The target was a DUF5082 domain-containing protein from Bacillaceae.

Target sequence: MMSLSNTLYSLQNMISSQSNDIDEKIDRLRKAKNDISHEQNLLLQEIKRIKQPDLGNEWTGKRANDFDKEREEAYNVMQKIGETDYSDYQRLIENKINSLEIEQSFLNITKAIAYEAGQLVEKGEDAVDELANKINDIQRRLL

The starting design was a 68-residue minibinder: DDDDEEEKEFIKTLKKLIKHPINVLIILIKALEENFDDNDDDFGEEELKKLKKQIKKLGKKLKKIAKS

Modelled complex:
Amino acid sequence: MMSLSNTLYSLQNMISSQSNDIDEKIDRLRKAKNDISHEQNLLLQEIKRIKQPDLGNEWTGKRANDFDKEREEAYNVMQKIGETDYSDYQRLIENKINSLEIEQSFLNITKAIAYEAGQLVEKGEDAVDELANKINDIQRRLL
Amino acid sequence: DDDDEEEKEFIKTLKKLIKHPINVLIILIKALEENFDDNDDDFGEEELKKLKKQIKKLGKKLKKIAKS
């Protein structure tokens, strides 16, 4: 009974440690996603300045055409980064957050089993077989 | 004179804009470093390489425009 009780205590600490690690990862990833969204908004607003001013009729010829072409290329590169690439990075981060939230949900089930096992420790020798079975279940779920 | 001023302002704008991809790269690197010790697939490694490549391309375009 003391060996099973010590094992359960160790597993409960492992569950708590993993739960805290998951929460911290989710918090950091949410901050990263929000920061990228902020940079996205700034970038997409600021690239509008690349296309100004209109060269009009006063600046024409080969040099003007080459400059206008370079402006358009720079705008297209930055727009792709801001619209497509930043959105893709946010989506990938959100996918990881969703995966971690699912992991936390499964860990919550394991927490409930560990709580039930704790009640079996209170029952003593009459519950040794049931306690051992729940400890095995907890170990299988954590590995 | 006015043509030179337009090109100088364009280059100044590009230099300011390049900081945004650099800031996003820093954010992504930090996120990957803080989550690497899981047995997950390499999160965002290909996207990180793509972003680094785009920053290099923008830097090359900025240098090319400055020489014009």

The target's site was mostly helical, with nonpolar and aromatic residues such as Ile36, Ile50, Phe67, Met78, Tyr86 and Tyr89 lying among charged ones such as Arg28, Glu39, Glu46 and Arg63. All structures and effects on binding described here came from computation, not from experiment.

## Mutant 1: L17H

Leu17, in the binder's first helix, rested against the target's Glu46, Ile47, Ile50 and Met78. With histidine in its place, the modelled interface deteriorated sharply, and the starting design remained the running best. No reliable pose emerged, but a polar ring probably suited this largely hydrophobic patch poorly.

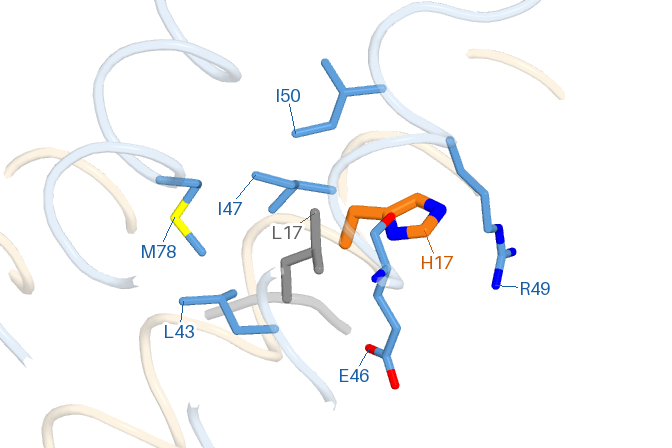
L17H overlaid on the earlier pose, with the old side chain gray, the new one orange, and target residues including Glu46, Ile47, Ile50 and Met78 blue. Throughout, dashed lines are the polar contacts of just the one model drawn; the text follows the consensus of the predictions, so the two can differ.

## Mutant 2: K50D

Lys50, in the binder's second helix, only grazed the target's Asp85 and Tyr89. Aspartate left the modelled interface essentially unchanged and was not kept. It brought a like charge near Asp85, apparently at little cost in so peripheral a position.

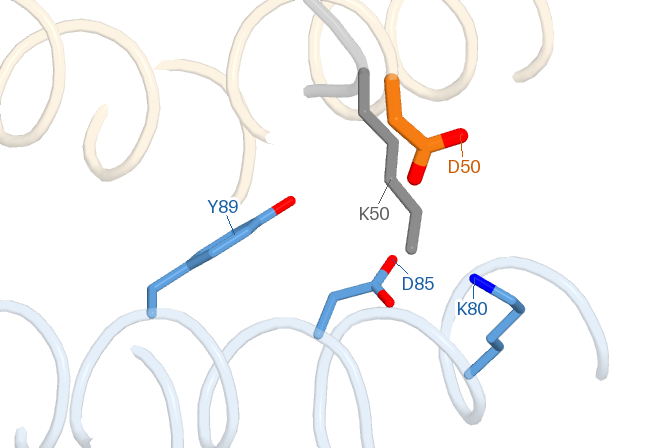
K50D beside the target's Lys80, Asp85 and Tyr89.

## Mutant 3: E34W

Tryptophan replaced the binder's Glu34, which had made a salt bridge and a backbone hydrogen bond with target Arg28. The modelled interface held steady, so glutamate stayed. The indole lay against the target's Lys25, Arg28 and Leu29, and this broader packing may have offset the lost polar bonds.

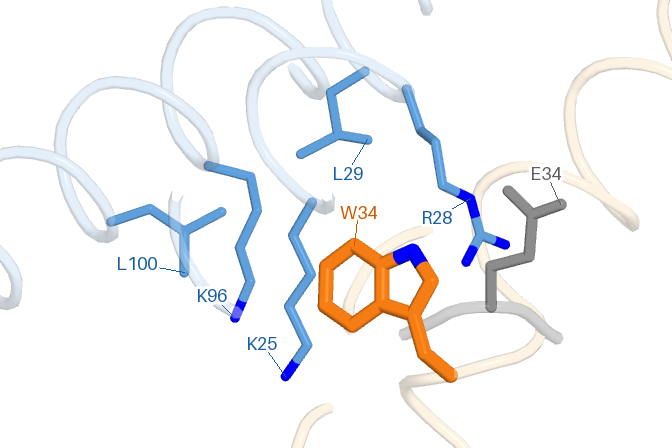
E34W with the target's Lys25, Arg28 and Leu29.

## Mutant 4: D3L

Near the binder's N-terminus, Asp3 touched and hydrogen-bonded to Trp59 in a target loop. Leucine improved the modelled interface, and this mutant became the running best. Leu3 settled against the target's Arg63, Ala64 and Phe67, while binder Asp2 and Glu6 picked up contact with Trp59. Covering nonpolar surface was probably worth more than the hydrogen bond.

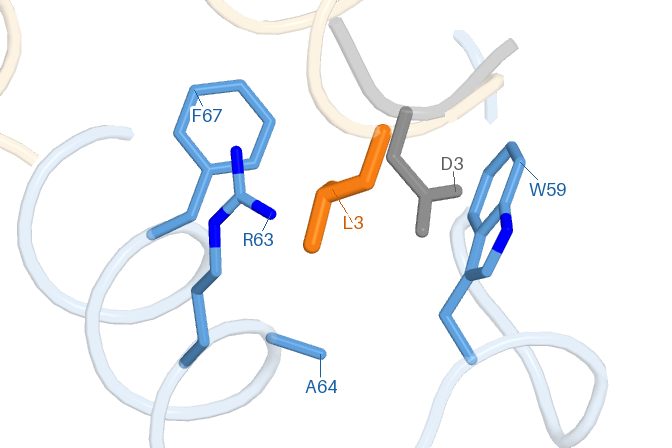
D3L among the target's Trp59, Arg63, Ala64 and Phe67.

## Mutant 5: P21E

In the running best, Pro21 of the first helix made only glancing contact with the target's Ile81 and Tyr86. The modelled interface improved with glutamate, which was carried forward. Glu21 leaned on Tyr86 and formed both side-chain and backbone hydrogen bonds with it, although binder His20 and Asn23 lost hydrogen bonds. The new bonding likely helped, and removing proline may also have eased the helix.

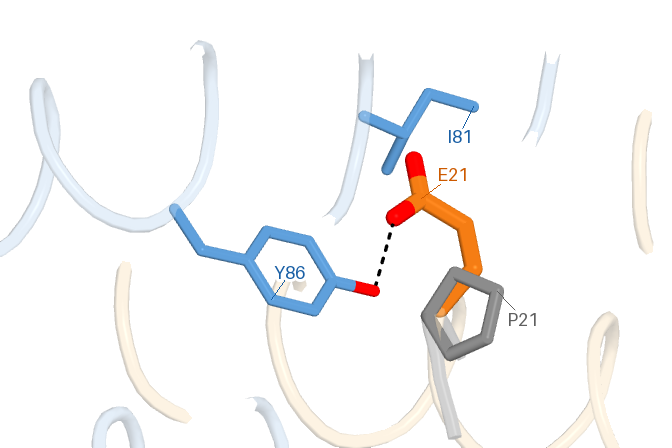
P21E next to the target's Ile81 and Tyr86.

## Mutant 6: E7R

The binder's Glu7 formed a salt bridge with target Arg63 and touched Phe67. Reversing its charge made no appreciable difference to the modelled interface, and the running best stood. Arg7 still met Phe67 and paired with target Glu70 instead, seemingly an even trade of salt bridges.

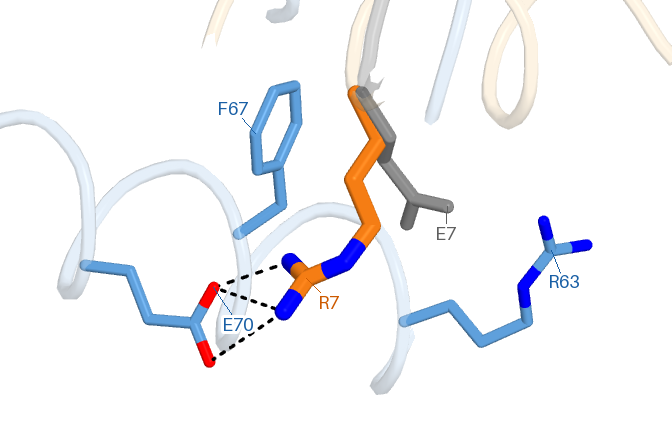
E7R with the target's Arg63, Phe67 and Glu70.

## Mutant 7: I27D

Ile27, in the binder's first helix, sat against the target's Ala32, Asp35 and Ile36. When it became aspartate, the modelled interface deteriorated, and the substitution was dropped. Asp27 found no stable contact. The likely cost was lost hydrophobic packing, perhaps compounded by repulsion from Asp35.

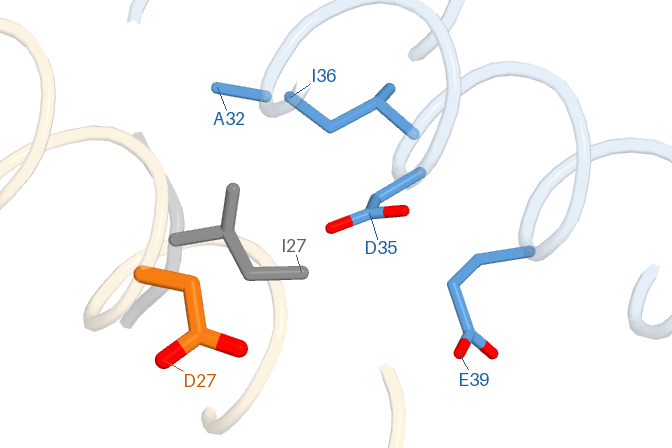
I27D near the target's Ala32, Asp35, Ile36 and Glu39.

## Mutant 8: F10W

The binder's Phe10 nestled among the target's Ile50, Phe67, Glu70, Arg71 and Ala74. Enlarging it to tryptophan neither improved nor degraded the modelled interface, so phenylalanine remained. Trp10 kept the same partners and added a hydrogen bond to Glu70, suggesting that the pocket accepted a larger ring without rewarding it.

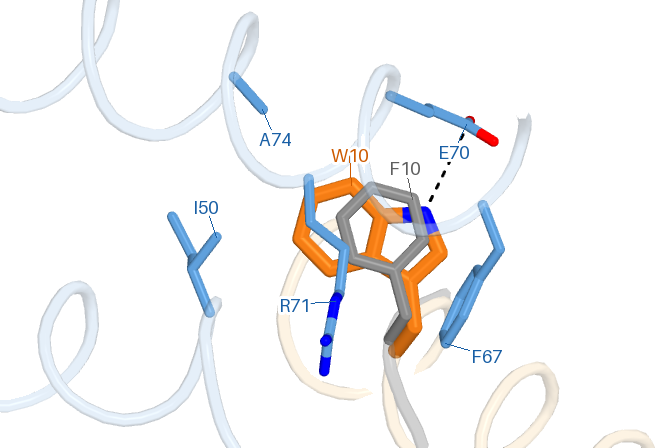
F10W amid the target's Ile50, Phe67, Glu70, Arg71 and Ala74.

## Mutant 9: F10I

The same Phe10, spanning from target Ile50 to the helix bearing Phe67 and Ala74, next became isoleucine. The modelled interface deteriorated, and the mutant was set aside. Ile10 reached only Ile50 and Phe67. Together with the tryptophan result, this implied that an aromatic ring's reach mattered beyond hydrophobicity alone.

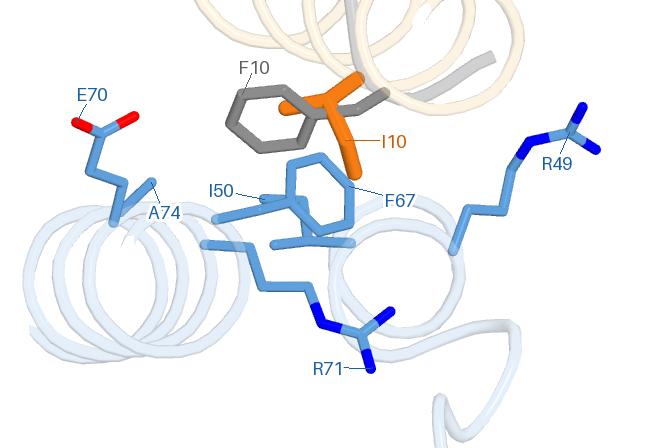
F10I with the target's Ile50, Phe67, Glu70, Arg71 and Ala74.

## Mutant 10: L28I

Binder Leu28, then in contact with target Tyr89, was exchanged for its isomer isoleucine. The modelled interface stayed much as it was, and leucine was retained. Ile28 touched the target's Ile36 and Ile93 as well as Tyr89, but the two similarly sized side chains probably filled the space about equally well.

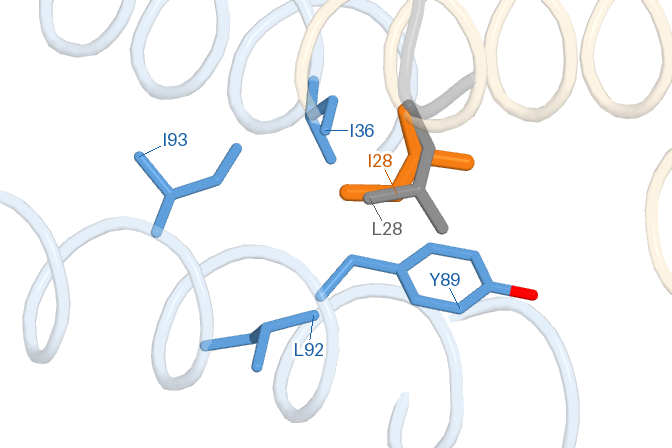
L28I among the target's Ile36, Tyr89, Leu92 and Ile93.

## Mutant 11: E21D

The binder's Glu21, which lay against target Tyr86 and hydrogen-bonded to it, was shortened to aspartate. No real change in the modelled interface followed, and glutamate stayed. Asp21 preserved the hydrogen bonds and touched target Met78, so either carboxylate length appeared to serve.

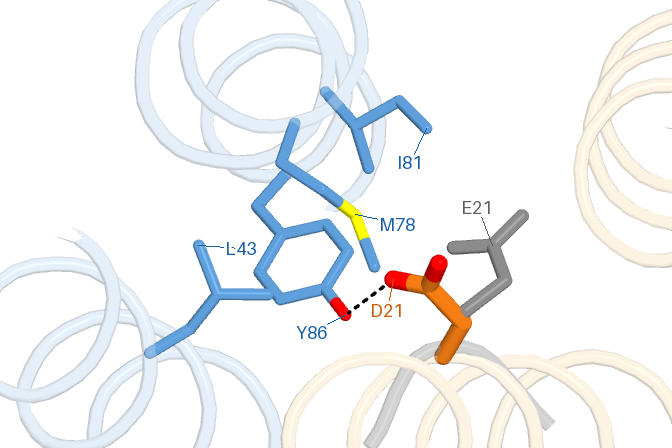
E21D beside the target's Leu43, Met78, Ile81 and Tyr86.

## Mutant 12: E6Y

Early in the binder's first helix, Glu6 contacted the target's Pro53 and Phe67. Tyrosine gave a comparable modelled interface and was not adopted. Its ring kept those contacts and also reached target Leu55, extra loop packing that brought no evident benefit.

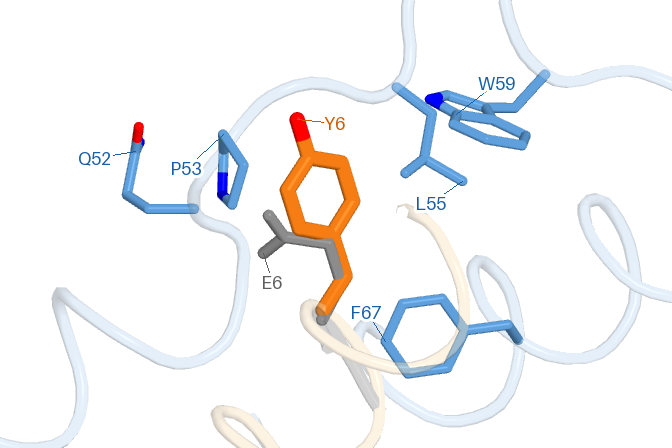
E6Y near the target's Pro53, Leu55 and Phe67.

## Mutant 13: E34K

Lysine was placed at binder position 34, where glutamate paired with target Arg28. This time the modelled interface deteriorated, leaving the running best in place. Lys34 scarcely reached Arg28, and neighbouring binder Asn35 lost its hydrogen bond to that arginine. Tryptophan had also removed the salt bridge, so the difference probably lay in lysine's like charge and lack of compensating packing.

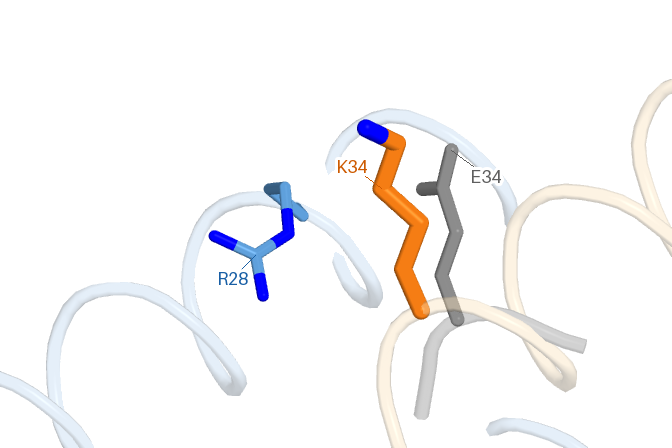
E34K with the target's Arg28.

## Mutant 14: E21G

Glycine removed the side chain of binder Glu21, which had touched and hydrogen-bonded to target Tyr86. The modelled interface deteriorated, and glutamate was kept. Gly21 held only the backbone hydrogen bond to Tyr86. This suggested that the earlier gain involved more than removing proline, although glycine's own low helix propensity may have contributed.

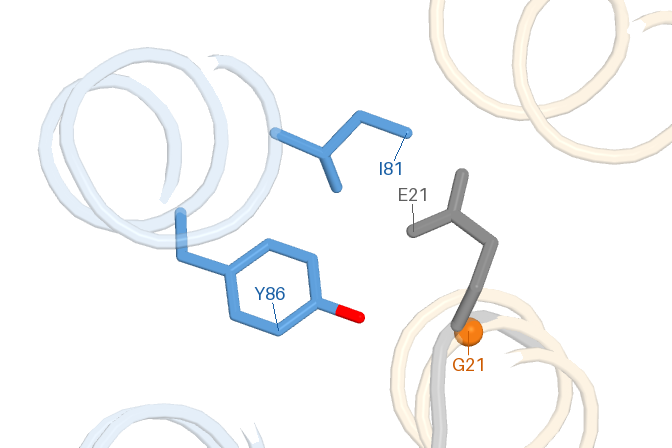
E21G next to the target's Ile81 and Tyr86.

## Mutant 15: N35L

At the end of the binder's first helix, Asn35 hydrogen-bonded to target Arg28 and lay against it and Leu29. Leucine caused the modelled interface to deteriorate and was discarded. Leu35 met the target's Leu29 and Lys96 but let go of Arg28, while binder Phe36 lost contact with Leu92 and Lys96. The hydrogen bond may have helped seat this end of the binder.

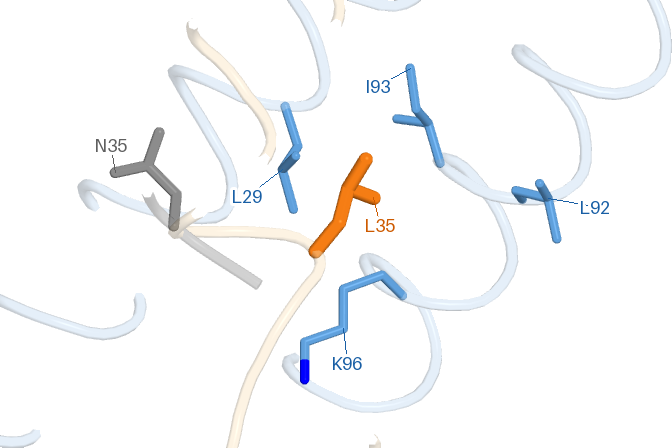
N35L, with the old binder overlaid on the new pose, near the target's Leu29, Leu92, Ile93 and Lys96.

## Mutant 16: V24F

Val24, in the binder's first helix, touched the target's Ile36, Glu39, Tyr86 and Tyr89. With phenylalanine, the modelled interface improved, giving a new running best. Phe24 had the same partners, so its bulkier side chain presumably filled the space beside the tyrosines more fully. The gain came even though binder Glu21 lost a hydrogen bond to Tyr86, and binder Glu9 and Lys16 lost salt bridges.

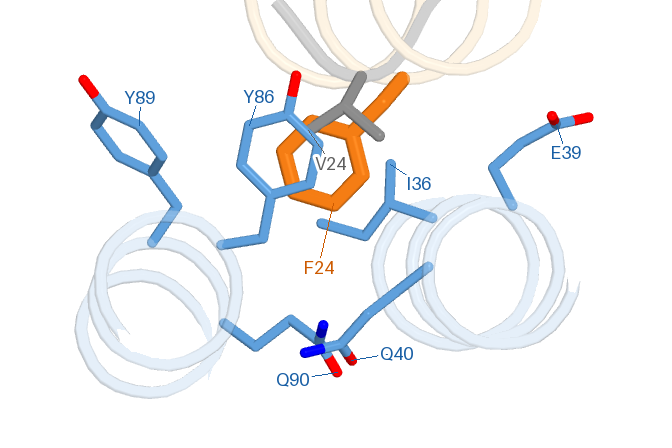
V24F among the target's Ile36, Glu39, Tyr86 and Tyr89.

## The final design and its lessons

The best design overall combined D3L, P21E and V24F, and its modelled interface was greatly improved over the start.

Final sequence: DDLDEEEKEFIKTLKKLIKHEINFLIILIKALEENFDDNDDDFGEEELKKLKKQIKKLGKKLKKIAKS

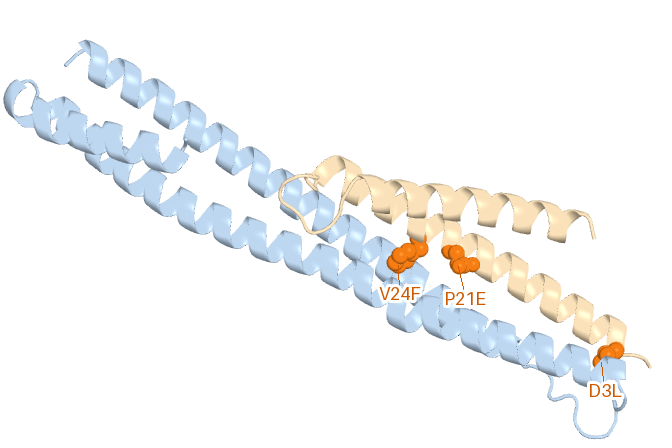
The whole final complex, with the target pale blue, the binder pale orange and the substituted side chains as orange spheres.

The predictions favored a hydrophobic stripe along the binder's first helix. It consisted of leucine at position 3 near target Phe67, an aromatic ring at 10 reaching from Ile50 to Ala74, leucine at 17 against Ile47 and Met78, phenylalanine at 24 beside Tyr86 and Tyr89, and isoleucine at 27 against Ala32 and Ile36.

Around that stripe, they favored glutamate or aspartate at binder position 21, though these were compared only before Phe24 arrived, after which Glu21 lay against target Met78. Near target Arg28, they preferred asparagine at 35 and either glutamate or a broadly packing tryptophan at 34. Binder positions 6, 7, 28 and 50 each tolerated the one substitution tried.

For predicted binding, the things to avoid were polar replacements in the stripe, such as histidine at 17 or aspartate at 27, a smaller aliphatic residue at 10, proline or glycine at 21, lysine at 34 and leucine at 35.